Side-chain swaps in a minibinder for a type III secretion co-chaperone

The starting design was a helical minibinder of 70 residues, modelled with its first and fourth helices lying against an EscE/YscE/SsaE family type III secretion system needle protein co-chaperone from a Gammaproteobacteria bacterium.

Starting design: LNKEILEIILSLVESGEYKPIAEKMEEPRIELRKALKEYDENDPETEEKLEEAFEGFAKALKEEVEKYFS

Target: MANAEQEKIVMEIETRLKEDRDGSLRSSVAAGIDEQIAGIDTALKRGVPPAEYERLNTLKSGLESASLILDRTWSHYHG

All structures were computed, and every effect on binding was judged from a model's assessment of the interface rather than measured.

On binder helix 1, I8, I9 and L12 met a nonpolar surface that included target I13, V29, I33, I69 and L70. On helix 4, F54, L61 and V65 followed the target from L59 to I69, while E51 and E55 formed salt bridges with target R55. Each mutant was made from the best design so far.

The first swap, S11A, replaced a helix 1 serine that touched target V10 and hydrogen-bonded to its backbone. The mutant was a better predicted binder, and the swap was kept. Alanine lay against target V10 and I13, suggesting that a small nonpolar group suited this patch more than a hydroxyl. Nearby, binder E14 gained a hydrogen bond to target Q6.

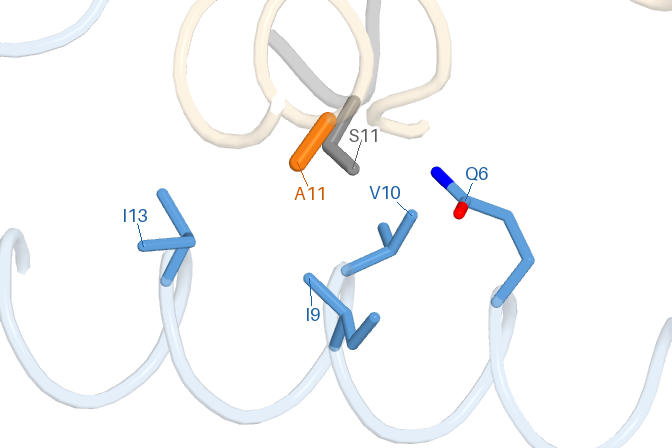
S11A beside target Q6, I9, V10 and I13, with the old side chain gray, the new one orange and target residues blue. Only one of the repeated predictions is pictured each time, with dashes for its possible hydrogen bonds; some don't hold up in repeat predictions, and the text doesn't count them.

E14G removed the helix 1 glutamate that now reached target Q6. Predicted binding was weaker, so the glutamate stayed. Glycine only grazed target V10, and both the lost hydrogen bond and glycine's low helix propensity may have contributed.

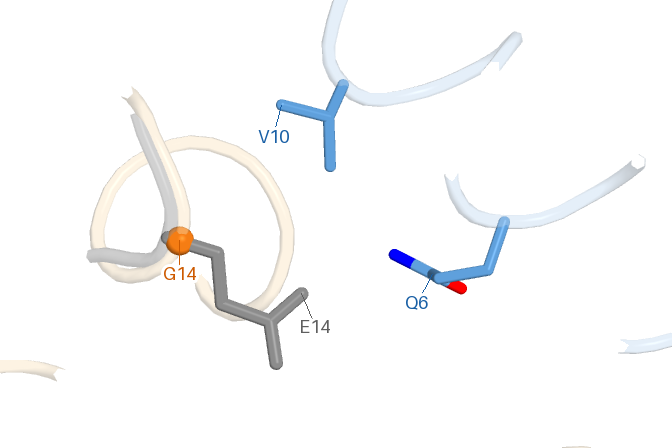
E14G beside target Q6 and V10.

E17P and Y18L changed a binder loop, where E17 hydrogen-bonded to target H76 and Y18 rested on target I69 and T73. Predicted binding was much the same, and the pair was set aside. Proline met target H76 and Y77 while leucine retained target I69, so nonpolar contact may have offset the lost bond.

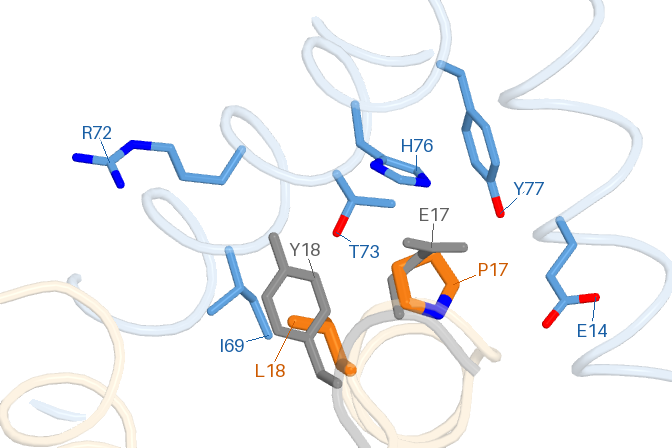
E17P and Y18L beside target I69, T73, H76 and Y77.

E26K reversed a charge on helix 3, at a position with no steady target contact. It made little difference to predicted binding and was not kept. Lysine found no partner on the target either, which probably explains the indifference.

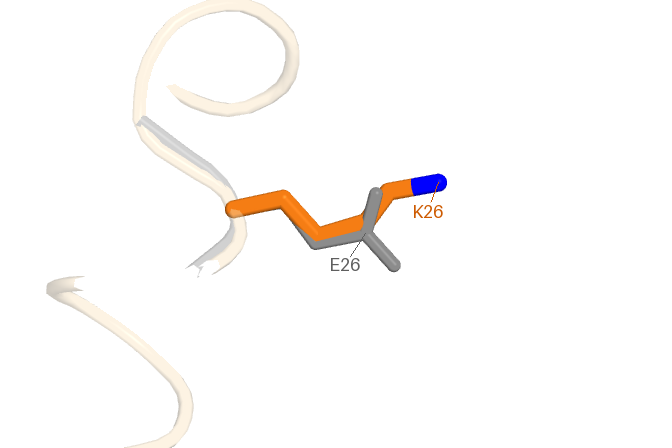
E26K, with no target residue close enough to draw.

The next mutant combined L1M, at a terminal residue that brushed target Q36, with E17P, at the glutamate bonded to target H76. Predicted binding grew stronger, and both swaps were carried forward. Methionine still only brushed target Q36, proline lay against target H76, and binder Y18 reached target R72. Proline may have stiffened the loop, but neither swap was tested alone.

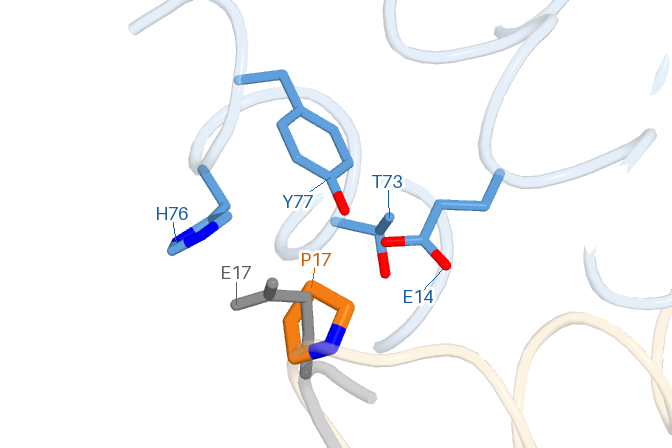
E17P beside target E14, T73, H76 and Y77.

L12F, S15N and Y18N came together. On helix 1, L12 touched target I69 and L70; in the loop, S15 skimmed target V10 and E14, and Y18 met target R72 and T73. This was a far poorer predicted binder and was discarded. Phenylalanine added target A66, and N18 hydrogen-bonded to target T73 but lost target R72. Crowding at position 12 or reduced nonpolar surface at 18 could have been responsible, though the effects could not be separated.

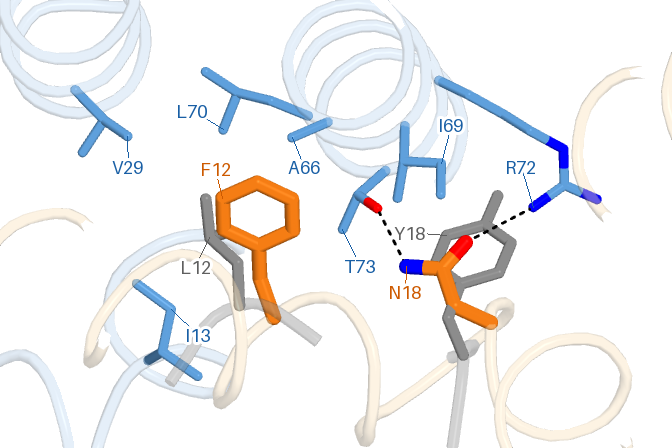
L12F and Y18N beside target A66, I69, L70, R72 and T73.

L10M and L61G replaced a helix 1 leucine at the fringe of target Q6 and a helix 4 leucine seated on target S65 and A66. Predicted binding was far weaker, and both leucines stayed. Methionine remained peripheral, whereas glycine made no steady contact. The likelier cause was L61G, which removed a packing side chain and could have loosened the helix.

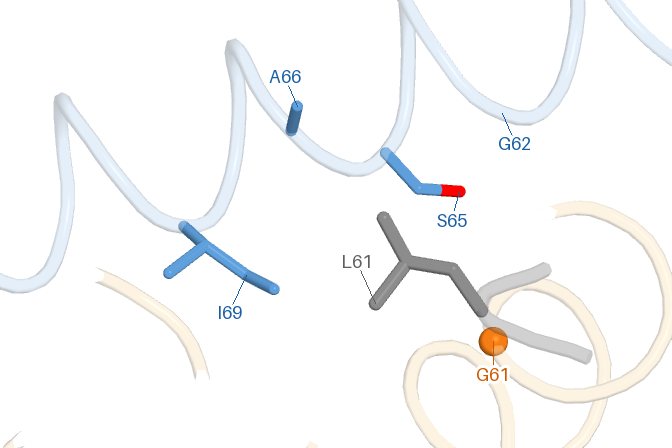
L61G beside target G62, S65, A66 and I69.

I5G and L12A shortened two helix 1 side chains, the first touching target G32, I33 and Q36, the second target I69 and L70. The result was a poorer predicted binder and was not kept. Glycine scarcely reached target V29, alanine met target L70 and T73, and the binder shifted, losing the salt bridge from its E51 to target R55. The larger side chains had probably helped hold it in register.

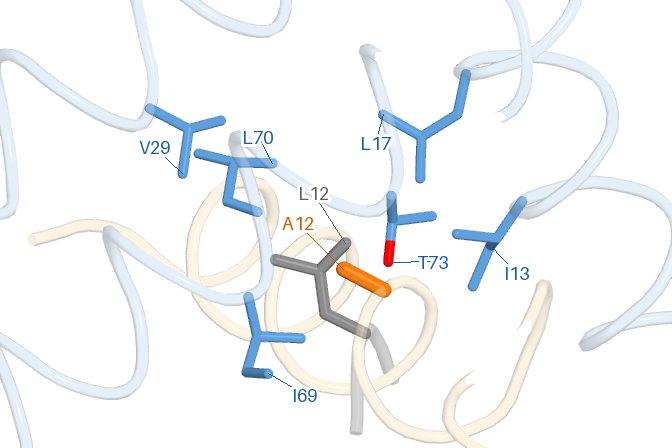
L12A beside target I13, L17, V29, I69, L70 and T73.

E52T altered a helix 4 glutamate in marginal contact with target R55. Predicted binding held about level, and E52 was retained. Threonine made no steady contact, suggesting that this position contributed little.

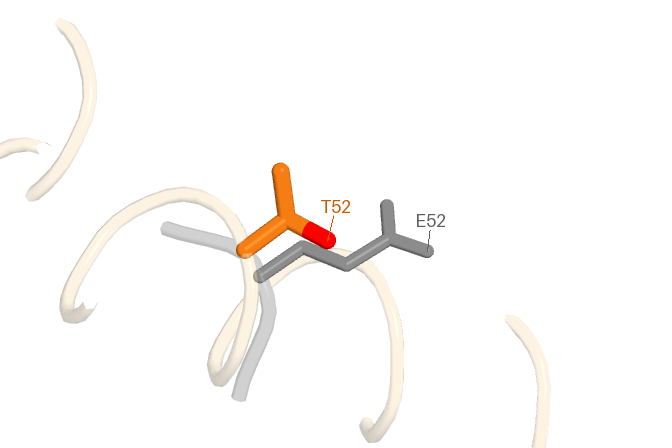
E52T, with no target residue near enough to show.

S15P, R33L and V65L spanned three regions. Loop residue S15 skimmed target V10 and E14, R33 on helix 3 touched target Q6, and V65 on helix 4 sat against target S65 and I69. Predicted binding fell sharply, and the mutant was dropped. The binder could no longer be placed reliably on the target, so no contacts could explain the loss or single out a swap.

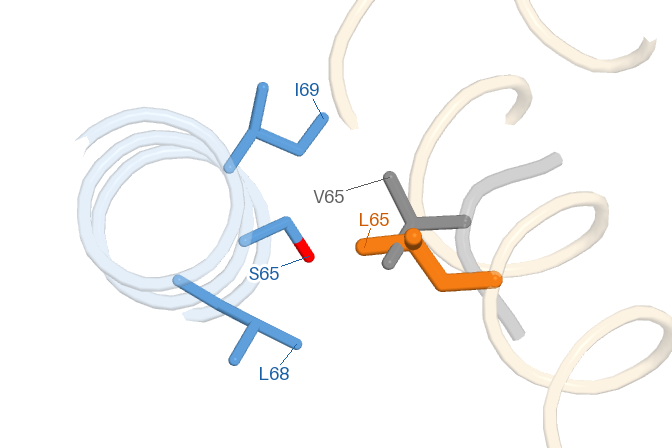
V65L beside target S65, L68 and I69.

G16E added a side chain to a loop residue whose backbone hydrogen-bonded to target E14. The mutant was a comparable predicted binder, so glycine stayed. Glutamate kept that bond and added a backbone bond to target Y77, suggesting that the main chain did the work here.

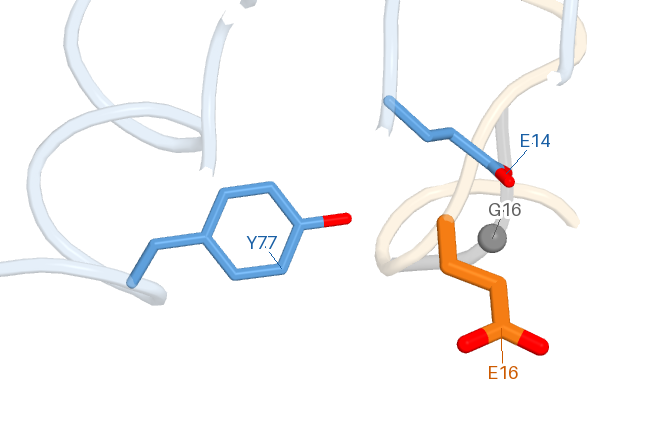
G16E beside target E14 and Y77.

Y18L was then combined with G56P and Y68F. Y18 lay against target R72 and T73, while G56 and Y68 on helix 4 had no steady target contact. Predicted binding was stronger, making this the best design so far. Leucine settled against target I69, binder M1 reached target L63, and P56 and F68 stayed off the interface. These contacts did not clearly explain the gain. Y18L had earlier been part of a neutral pair, and proline usually strains a helix, so no single swap could take the credit.

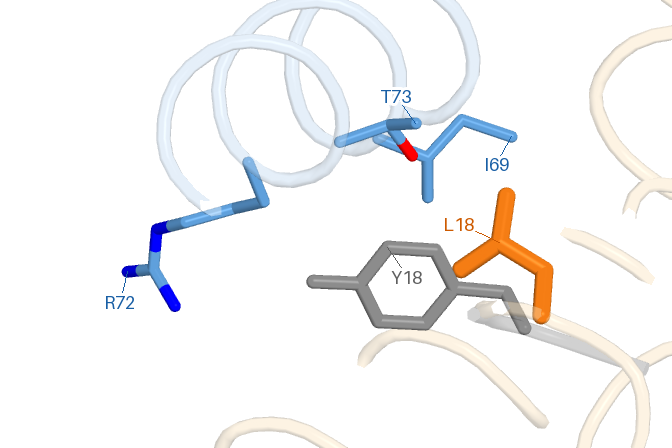
Y18L beside target I69, R72 and T73.

R33S shortened the helix 3 arginine that touched target Q6. With predicted binding essentially unchanged, the swap was not adopted. Serine hardly reached target Q6, so that contact appeared dispensable.

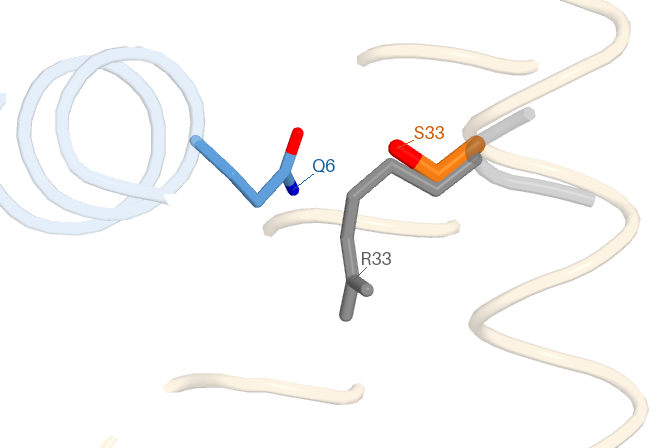
R33S beside target Q6.

I5V trimmed one carbon from the helix 1 residue facing target G32 and I33. The mutant was a similar predicted binder, and isoleucine stayed. Valine kept both contacts and added target Q36, so a slightly smaller branched side chain apparently sufficed.

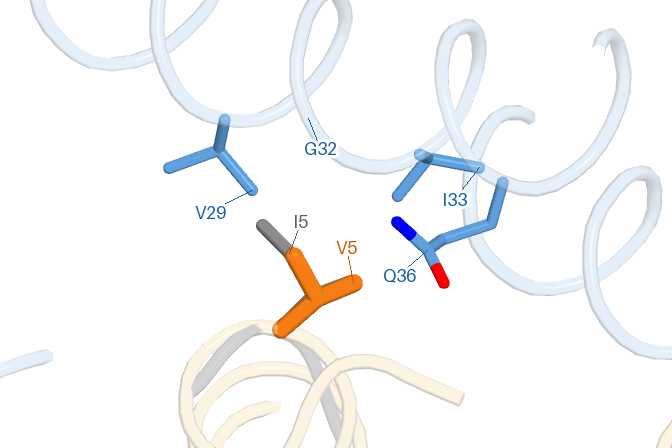
I5V beside target V29, G32, I33 and Q36.

L12T replaced the helix 1 leucine lying among target I69, L70 and T73. This swap alone gave a far poorer predicted binder and was rejected. Threonine touched target L17, I69 and T73 but lost L70, and the hydrogen bonds from binder N2 and E14 to target Q36 and Q6 disappeared. A short, polar, beta-branched residue probably fitted this largely nonpolar site badly and disturbed the seating of the helix.

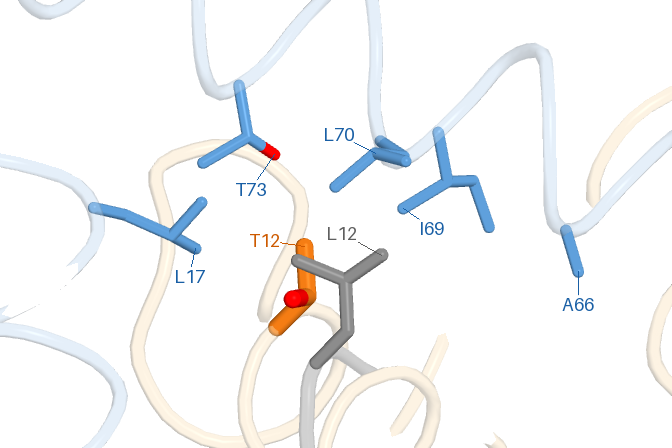
L12T beside target L17, A66, I69, L70 and T73.

L10Y and A11R enlarged neighbors on helix 1, where L10 grazed target Q6 and A11 nestled against target I9, V10 and I13. Predicted binding weakened, and neither was kept. Tyrosine made no steady contact, arginine turned to target M11 and bonded to its backbone, and binder L12 lost target I69 and T73. Arginine was plausibly too large and polar for the alanine's niche, though it was not tested alone.

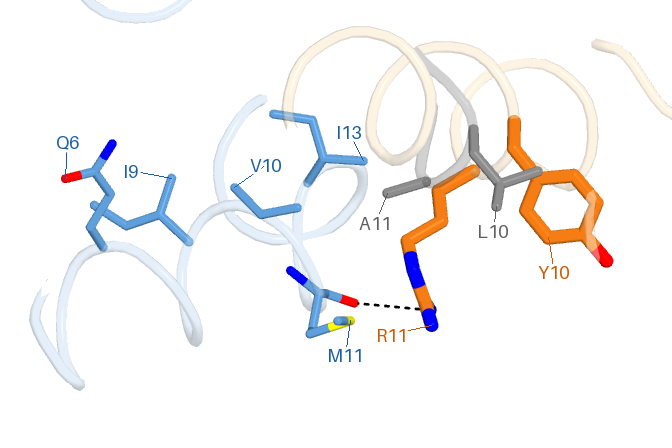
A11R and L10Y beside target Q6, I9, V10, M11 and I13.

L18E, E55S and V65I changed the loop and helix 4. L18 touched target I69, E55 lay along target R55, T58 and L59, and V65 met target S65, L68 and I69. The mutant was a poorer predicted binder and was set aside. E18 gained a salt bridge to target R72 and a hydrogen bond to target T73, but S55 lost target R55 and I65 lost target L68. The lost packing may have outweighed the new polar bonds.

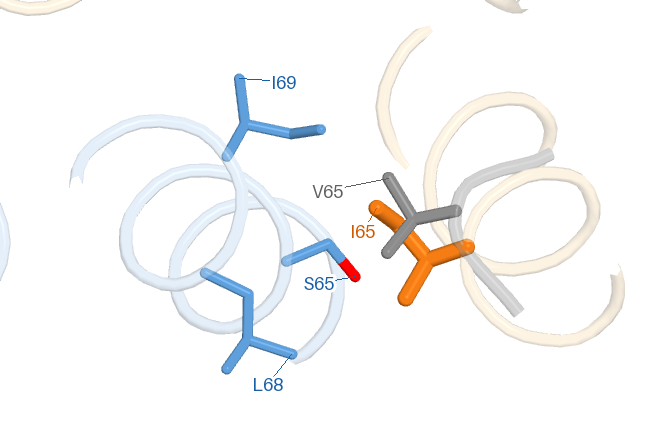
V65I beside target S65, L68 and I69.

The best design overall carried L1M, S11A, E17P, Y18L, G56P and Y68F. It was a far better predicted binder than the start, with a confidently modelled interface.

Final design: MNKEILEIILALVESGPLKPIAEKMEEPRIELRKALKEYDENDPETEEKLEEAFEPFAKALKEEVEKFFS

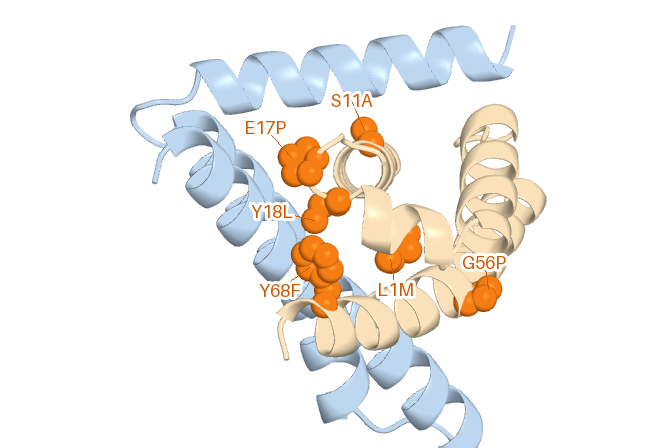
The final complex, with the target pale blue, the binder pale orange and side chains that differ from the start as orange spheres.

For this target, the predictions favored two helices presenting closely fitted nonpolar side chains. On binder helix 1, that meant leucine at 12 against target I69, L70 and T73, alanine at 11, isoleucine or valine at 5, and glutamate at 14 to reach target Q6. On helix 4, they favored keeping L61, V65 and E55, although these were changed only in combinations. Binder I8, I9, F54 and the E51 salt bridge also lined the interface but were never varied, and the loop accommodated proline at 17 and leucine at 18.

The predictions disfavored threonine at 12 and glycine at 14, along with combinations that resized L12, put arginine at 11 or cut a packing residue down to glycine. New hydrogen bonds and salt bridges did not rescue predicted binding in mutants that gave up established packing.